User: The target is a MIP18 family-like domain-containing protein from Pentapetalae: MLFGSLKQDLLVFIFLTFLNHVRDIKDPEHPYSLEELKVITEDAIEVDDNSSYVRVTFTPTVEHCSMATVIGLCLRVKLMRSLPQRYKVDIRVAPGTHATESAVNKQLNDKERVAAALENPNLVDMVDECLAPSYA

The starting nanobody is: EVQLVESGGGVVQPGGSLRLSCAASGFTYNPLWMYWYRQAAGIERELIASIFEGGDTDYVDSVKGRFTISRDNSENTMYLQMNSLRAEDTGLYYCATDLYRGLSIETVWGQGTLVTVSS

Predicted starting complex, target first:
Amino acid sequence: MLFGSLKQDLLVFIFLTFLNHVRDIKDPEHPYSLEELKVITEDAIEVDDNSSYVRVTFTPTVEHCSMATVIGLCLRVKLMRSLPQRYKVDIRVAPGTHATESAVNKQLNDKERVAAALENPNLVDMVDECLAPSYA
Amino acid sequence: EVQLVESGGGVVQPGGSLRLSCAASGFTYNPLWMYWYRQAAGIERELIASIFEGGDTDYVDSVKGRFTISRDNSENTMYLQMNSLRAEDTGLYYCATDLYRGLSIETVWGQGTLVTVSS
């Protein structure tokens, strides 16, 4: 098992690393983590290491564009800071759970839109506060 | 101080058009999302259109194809072009945006502009 599954052990380690990066991110409106509120779950993380690709699908706690934006930015910022530069990060709002999911998804997956959003220091402060527990 | 002021409301016949404006002032940074809401008598406000700073838009089904939201970040102004207006579009139209304050998101509202669609 150990010797015949070295590649599988690497994939499991990579998956656990992705999950551990995001599970303790704080929800901006609630005193609980994203995992505790089921904003993210284990089955919502899709990794393809051969393509250097990760997708995280999340379910916002409230139907509000700015809330979904904050949660999505937290996920994207954390993964971009924590993963090798070769990784492509794809952040999605779960289908059918948010009235403006199309626009939010487009925003979260465009580097220029993300960079523009992060020029607002009040938004950055909120994102950093939400991320703080996940670095402990 | 952050302020939103709507204008352009009025009386129009069914099938007609109106263009609403929302002048934003007092913002240090471009608002990320801006919205149009409407409120008919006896009904709570409903979101009808949203626009991101980069230009991406979303609409509720009842206005899709008839209304167009747009924004001019250099003039801090948002617009709602309303075409093919119907009696059920009658109401107060509000622009709104969000501010990030500490650990909370606060919605800022204009005072509204009245649109009346009547024959």

How does it sit?

Expert: With each chain numbered sequentially, the nanobody's Trp33, Tyr35 and Asp98 gather around target His64, Cys65 and Ser66. In CDR2, Asp56 pairs with target Lys106 and Arg113, while CDR3's Tyr100 and Ile105 cover a largely nonpolar patch including target Met126. All structures and binding effects here come from computer models, not measurements.

User: Leu32 in CDR1 rests against target Ala117. Where does the Leu32→Tyr mutant land relative to the starting design?

Expert: Below it in predicted binding, so the start remains the parent sequence. No reliable pose emerges, though the larger ring may crowd this spot.

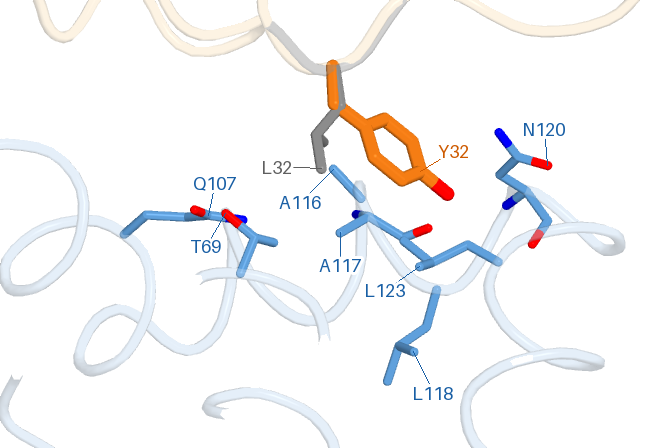
Leu32→Tyr overlaid on the parent's pose near target Ala117, with the old side chain gray, the new one orange and target residues blue. Each close-up shows one of several predicted models, with close polar atoms joined by dashes; the description keeps to bonds found in a majority of the models.

User: Leu103 in CDR3 lies against target Glu129. Is Leu103→Arg a gain-of-affinity mutation?

Expert: Yes, predicted affinity improves, and Arg103 joins the parent sequence. Binder Asp98 gains packing against target His64, but the arginine sits near target Lys26, another positive charge, so the contacts leave the gain largely unexplained.

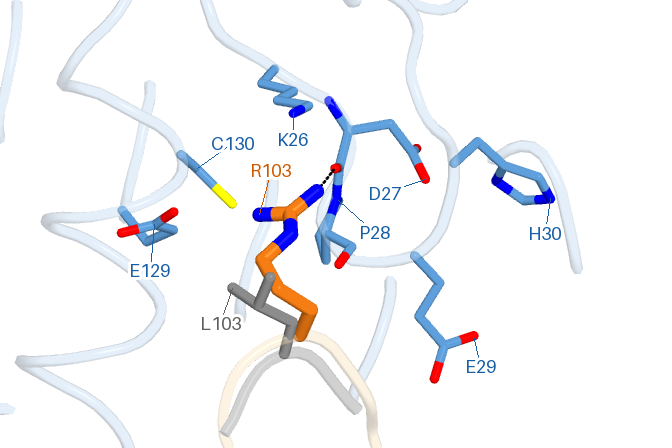
Leu103→Arg with target Lys26, His30 and Glu129.

User: Thr57 in CDR2 has no steady contact, while Ile105 touches target Ser66, Met67 and Met126 and hydrogen-bonds through its backbone to target Glu29. Is binding diminished with Thr57→Phe plus Ile105→Tyr?

Expert: Yes, greatly, in the prediction, and the pose becomes uncertain. Tyrosine may be too bulky for the isoleucine's place, but either mutation could be responsible.

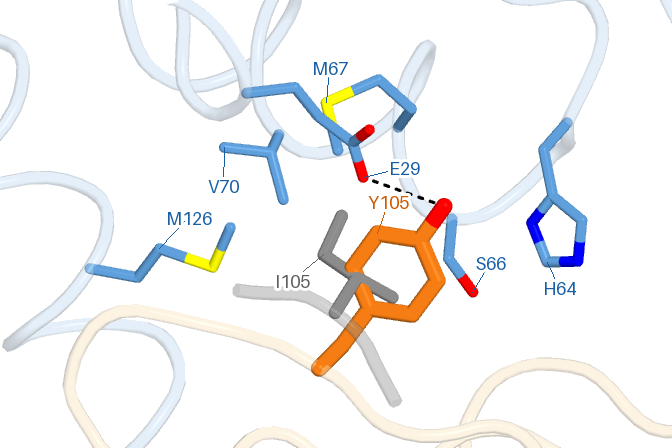
Ile105→Tyr with target Ser66, Met67 and Met126.

User: Trp33 in CDR1 contacts target Cys65, Ala103 and Val104 and hydrogen-bonds to target Thr69. Where does Trp33→Pro land against the parent sequence?

Expert: Far below it, as modelled, with no dependable pose. Proline removes the broad ring and its hydrogen bond, and may also distort the backbone.

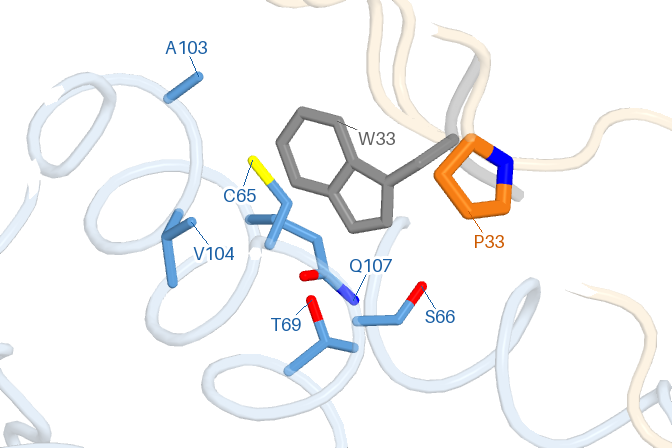
Trp33→Pro overlaid on the parent's pose near target Cys65, Thr69 and Val104.

User: Gly102 in CDR3 just grazes target Met126. Does Gly102→Arg raise affinity?

Expert: Yes, predicted affinity rises sharply, and the mutation is kept. Arg102 only brushes target Met126 and Glu129. Attraction to the glutamate is plausible, although such light contact hardly explains so large a gain. Binder Arg103 also gains a hydrogen bond to the backbone of target His30, so perhaps replacing flexible glycine steadies the loop.

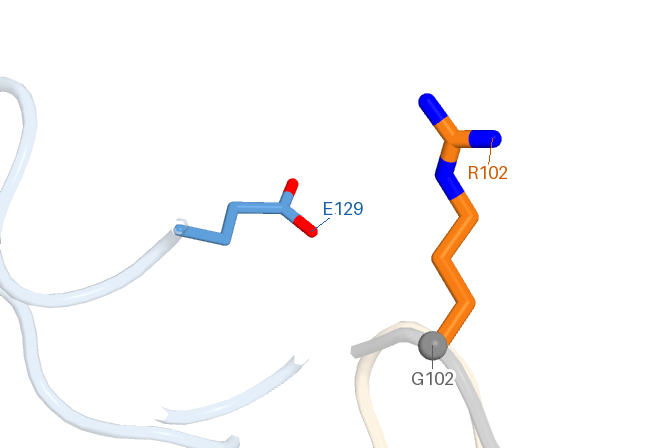
Gly102→Arg with target Glu129.

User: Leu32 still touches target Ala117. Is binding diminished by Leu32→Tyr in this new parent sequence?

Expert: Yes, it is predicted to weaken. The tyrosine reaches target Thr69, Ala117 and Leu123, and binder Arg103 now meets target Glu129. The added contacts do not explain the loss, but crowding beside the bulky binder Trp33 might.

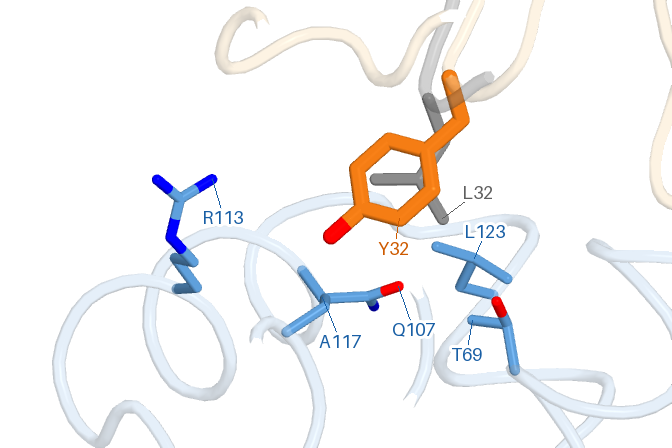
Leu32→Tyr with target Thr69, Ala117 and Leu123.

User: In CDR3, Asp98 hydrogen-bonds to target His64 and Ser66, and Arg101 skims target Met126. Where does Asp98→Glu with Arg101→Leu land?

Expert: Far below the parent sequence in computed binding. Glu98 keeps target Ser66 but loses His64, while Leu101 stays peripheral. Binder Tyr35 also loses target His64, and binder Asp58 loses its hydrogen bond to target Ala103. The longer acid may upset a closely spaced polar network, though its effect is not isolated.

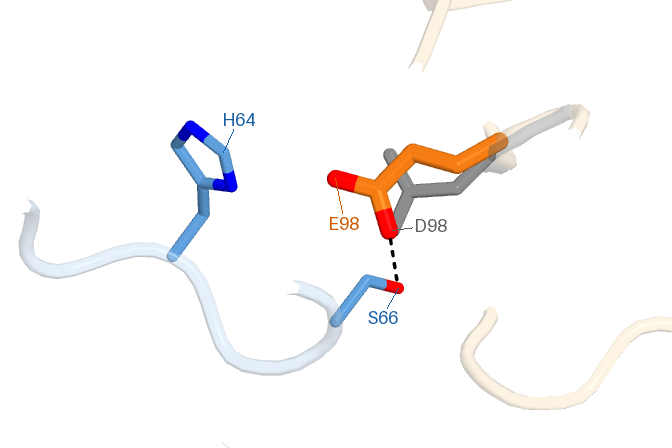
Asp98→Glu with target His64 and Ser66.

User: Given that Arg101 hardly reaches target Met126, is Arg101→Glu a gain-of-affinity mutation?

Expert: No, predicted affinity is about unchanged, and Arg101 stays. Glutamate makes the same glancing contact, suggesting that charge matters little here.

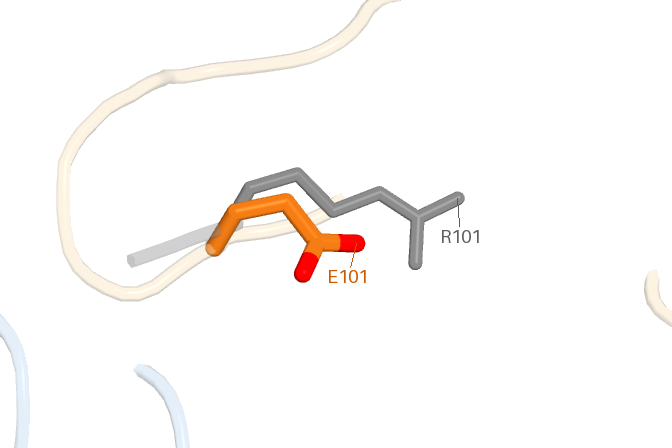
Arg101→Glu, with no target residue close enough to draw.

User: Asp56 forms salt bridges with target Lys106 and Arg113. Is binding diminished in the Asp56→Lys mutant?

Expert: Yes, modelled binding falls steeply, and no convincing pose remains. A positive side chain facing two positive target residues probably turns attraction into repulsion.

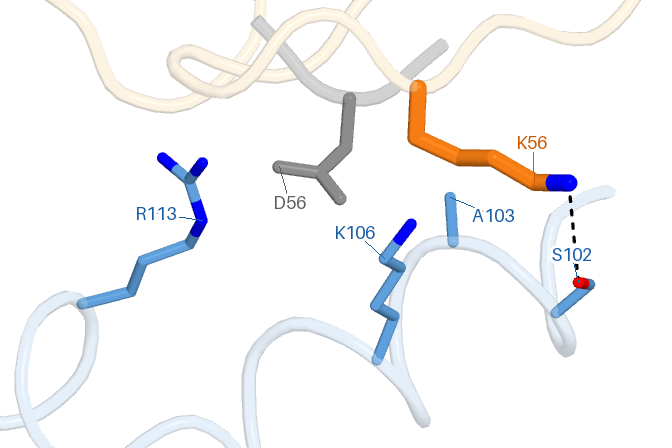
Asp56→Lys with target Lys106 and Arg113.

User: Tyr35 in CDR1 leans on target His64 and Cys65, and Ile105 on target Glu29, Ser66, Met67 and Met126. Where does Tyr35→Gln with Ile105→Val land?

Expert: Far below the parent sequence, by prediction, without a settled pose. Both mutations shrink packing side chains, and this pair cannot show how much each costs.

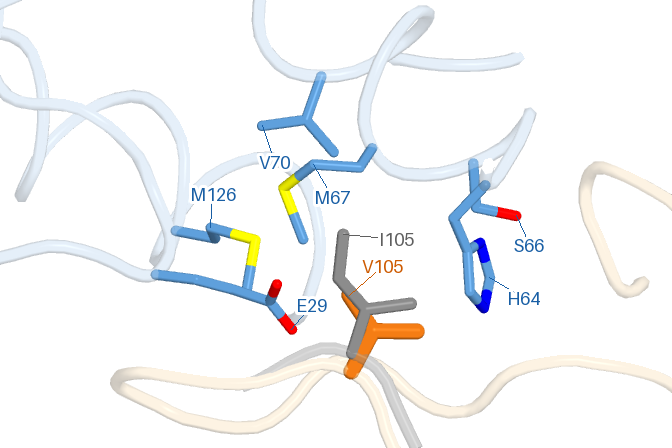
Ile105→Val with target Glu29, His64, Met67 and Met126.

User: Asp98 holds target His64 and Ser66, while Arg103 hydrogen-bonds to the target backbone at Asp27, Pro28 and His30. Does Asp98→Gly with Arg103→Ser improve affinity?

Expert: No, expected affinity drops sharply, and the placement is unreliable. Glycine has no side chain and serine is short, so two polar anchors are probably lost together.

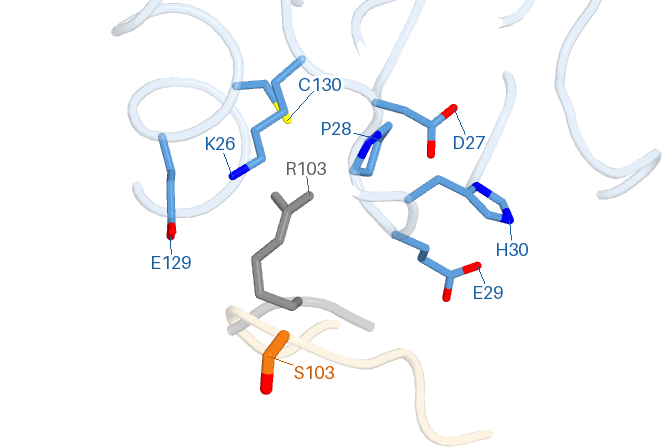
Arg103→Ser overlaid on the parent's pose near target Asp27, Pro28 and His30.

User: Ile105 nestles against target Met67 and Met126. Is binding diminished by Ile105→Val alone?

Expert: Yes, the predicted loss is large, again with no trustworthy pose. Valine is only one carbon smaller, which suggests that this patch needs a close nonpolar fit.

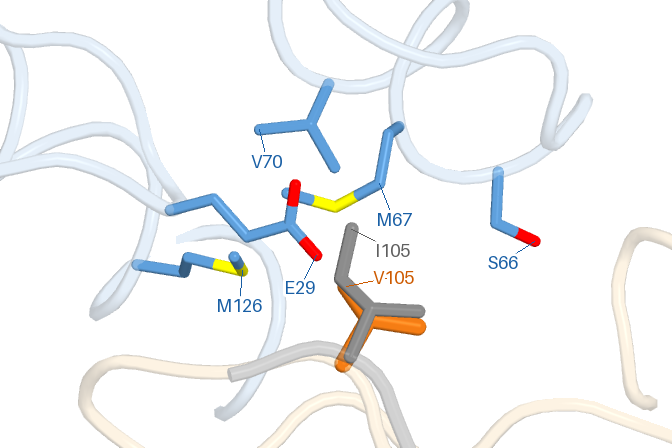
Ile105→Val with target Ser66, Met67 and Met126.

User: Besides its salt bridges, Asp56 touches target Ala103 and Lys106. Where does Asp56→Met land?

Expert: Below the parent sequence in modelled binding. Methionine preserves that packing but loses both salt bridges. The penalty is milder than with lysine, consistent with removing attraction without adding repulsion.

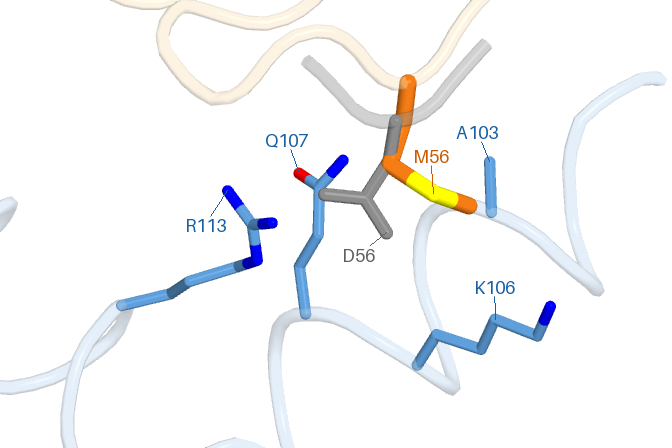
Asp56→Met with target Ala103, Lys106 and Arg113.

User: Leu32 meets target Ala117, and Trp33 meets target Cys65, Thr69, Ala103 and Val104. Does Leu32→Tyr with Trp33→Ile raise affinity?

Expert: Yes, predicted affinity improves, and both enter the parent sequence. Tyr32 contacts target Thr69, Ala117 and Leu123, and Ile33 contacts target Cys65 and Ser66. Binder Phe52 leaves target Arg113 and takes over Ala103 and Val104, while binder Asp56 gains a hydrogen bond to target Gln107. Since tyrosine alone is unfavorable, a smaller neighbor may make room for it, but Ile33 has no separate test.

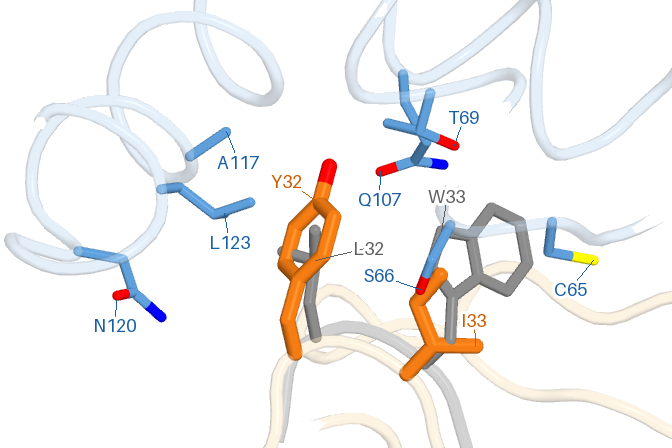
Leu32→Tyr and Trp33→Ile with target Cys65, Ser66, Thr69, Ala117 and Leu123.

User: Ser50 in CDR2 lightly touches target Cys65 and Thr100. Is binding diminished in the Ser50→Asn mutant?

Expert: No, it is predicted to be about the same, so Ser50 stays. Asparagine makes the same faint contacts, and probably neither residue contributes much.

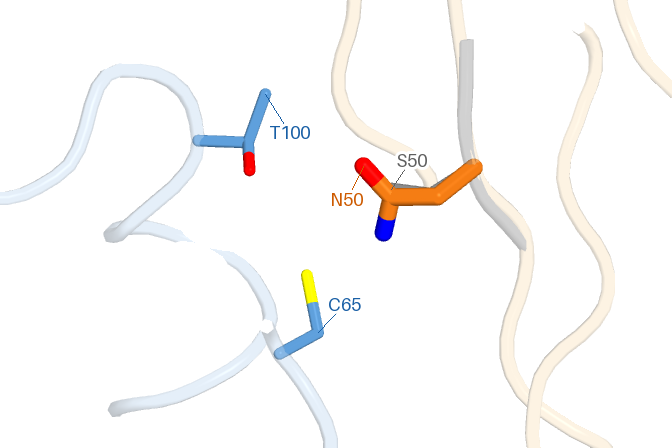
Ser50→Asn with target Cys65 and Thr100.

User: Tyr32 spans target Thr69, Ala117 and Leu123. Where does Tyr32→Ser land?

Expert: Below the parent sequence in predicted binding. Serine makes no lasting contact, and binder Tyr100 loses its packing and hydrogen bond with target Ser66. With Ile33 alongside, the ring at 32 appears to supply useful packing.

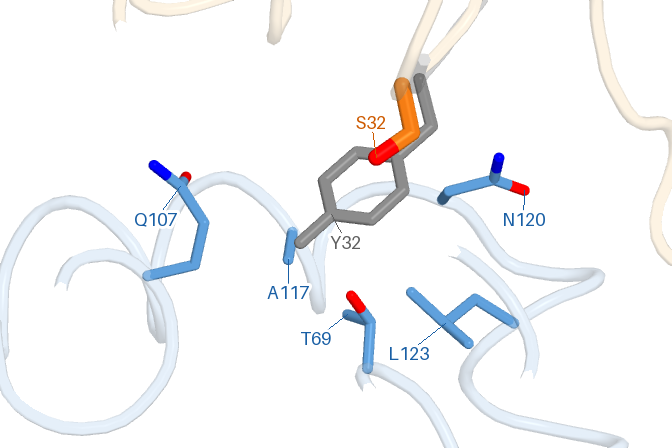
Tyr32→Ser with target Thr69, Ala117 and Leu123.

User: Which design ranks best overall?

Expert: The one carrying Leu32→Tyr, Trp33→Ile, Gly102→Arg and Leu103→Arg. Its predicted binding is far better than the start's, and its confidently modelled interface includes a salt bridge from Arg102 to target Glu129.

Its sequence is: EVQLVESGGGVVQPGGSLRLSCAASGFTYNPYIMYWYRQAAGIERELIASIFEGGDTDYVDSVKGRFTISRDNSENTMYLQMNSLRAEDTGLYYCATDLYRRRSIETVWGQGTLVTVSS

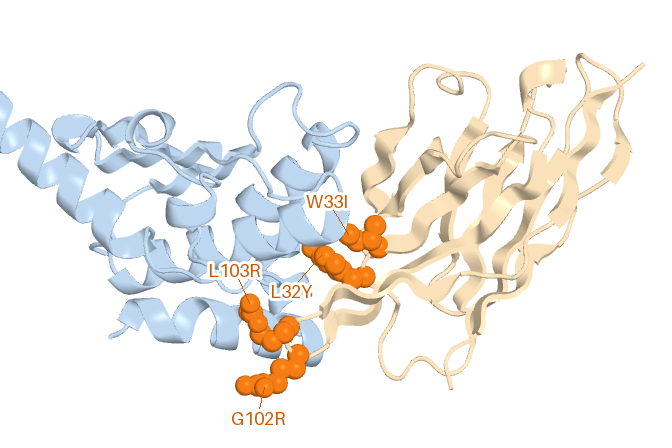
The whole final complex, with the target pale blue, the binder pale orange and side chains that differ from the start as orange spheres.

User: What does this target want from a binder?

Expert: The predictions favor an acid at binder position 56, facing target Lys106 and Arg113, and isoleucine at 105, against target Met67 and Met126. They favor arginines at 102 and 103, by target Glu129 and the target backbone at Asp27 and His30, and tyrosine at 32 when paired with isoleucine at 33.

Binder Tyr35, Asp98 and Tyr100 surround target Ser66 with hydrogen bonds and look worth keeping, although that rests on double mutants or contacts alone. Binder positions 50 and 101 seem more tolerant.

The binder changes to avoid, by these predictions, are removing or reversing the charge at 56, shrinking or probably enlarging Ile105, placing proline at 33 or serine at 32, and setting Tyr32 beside Trp33.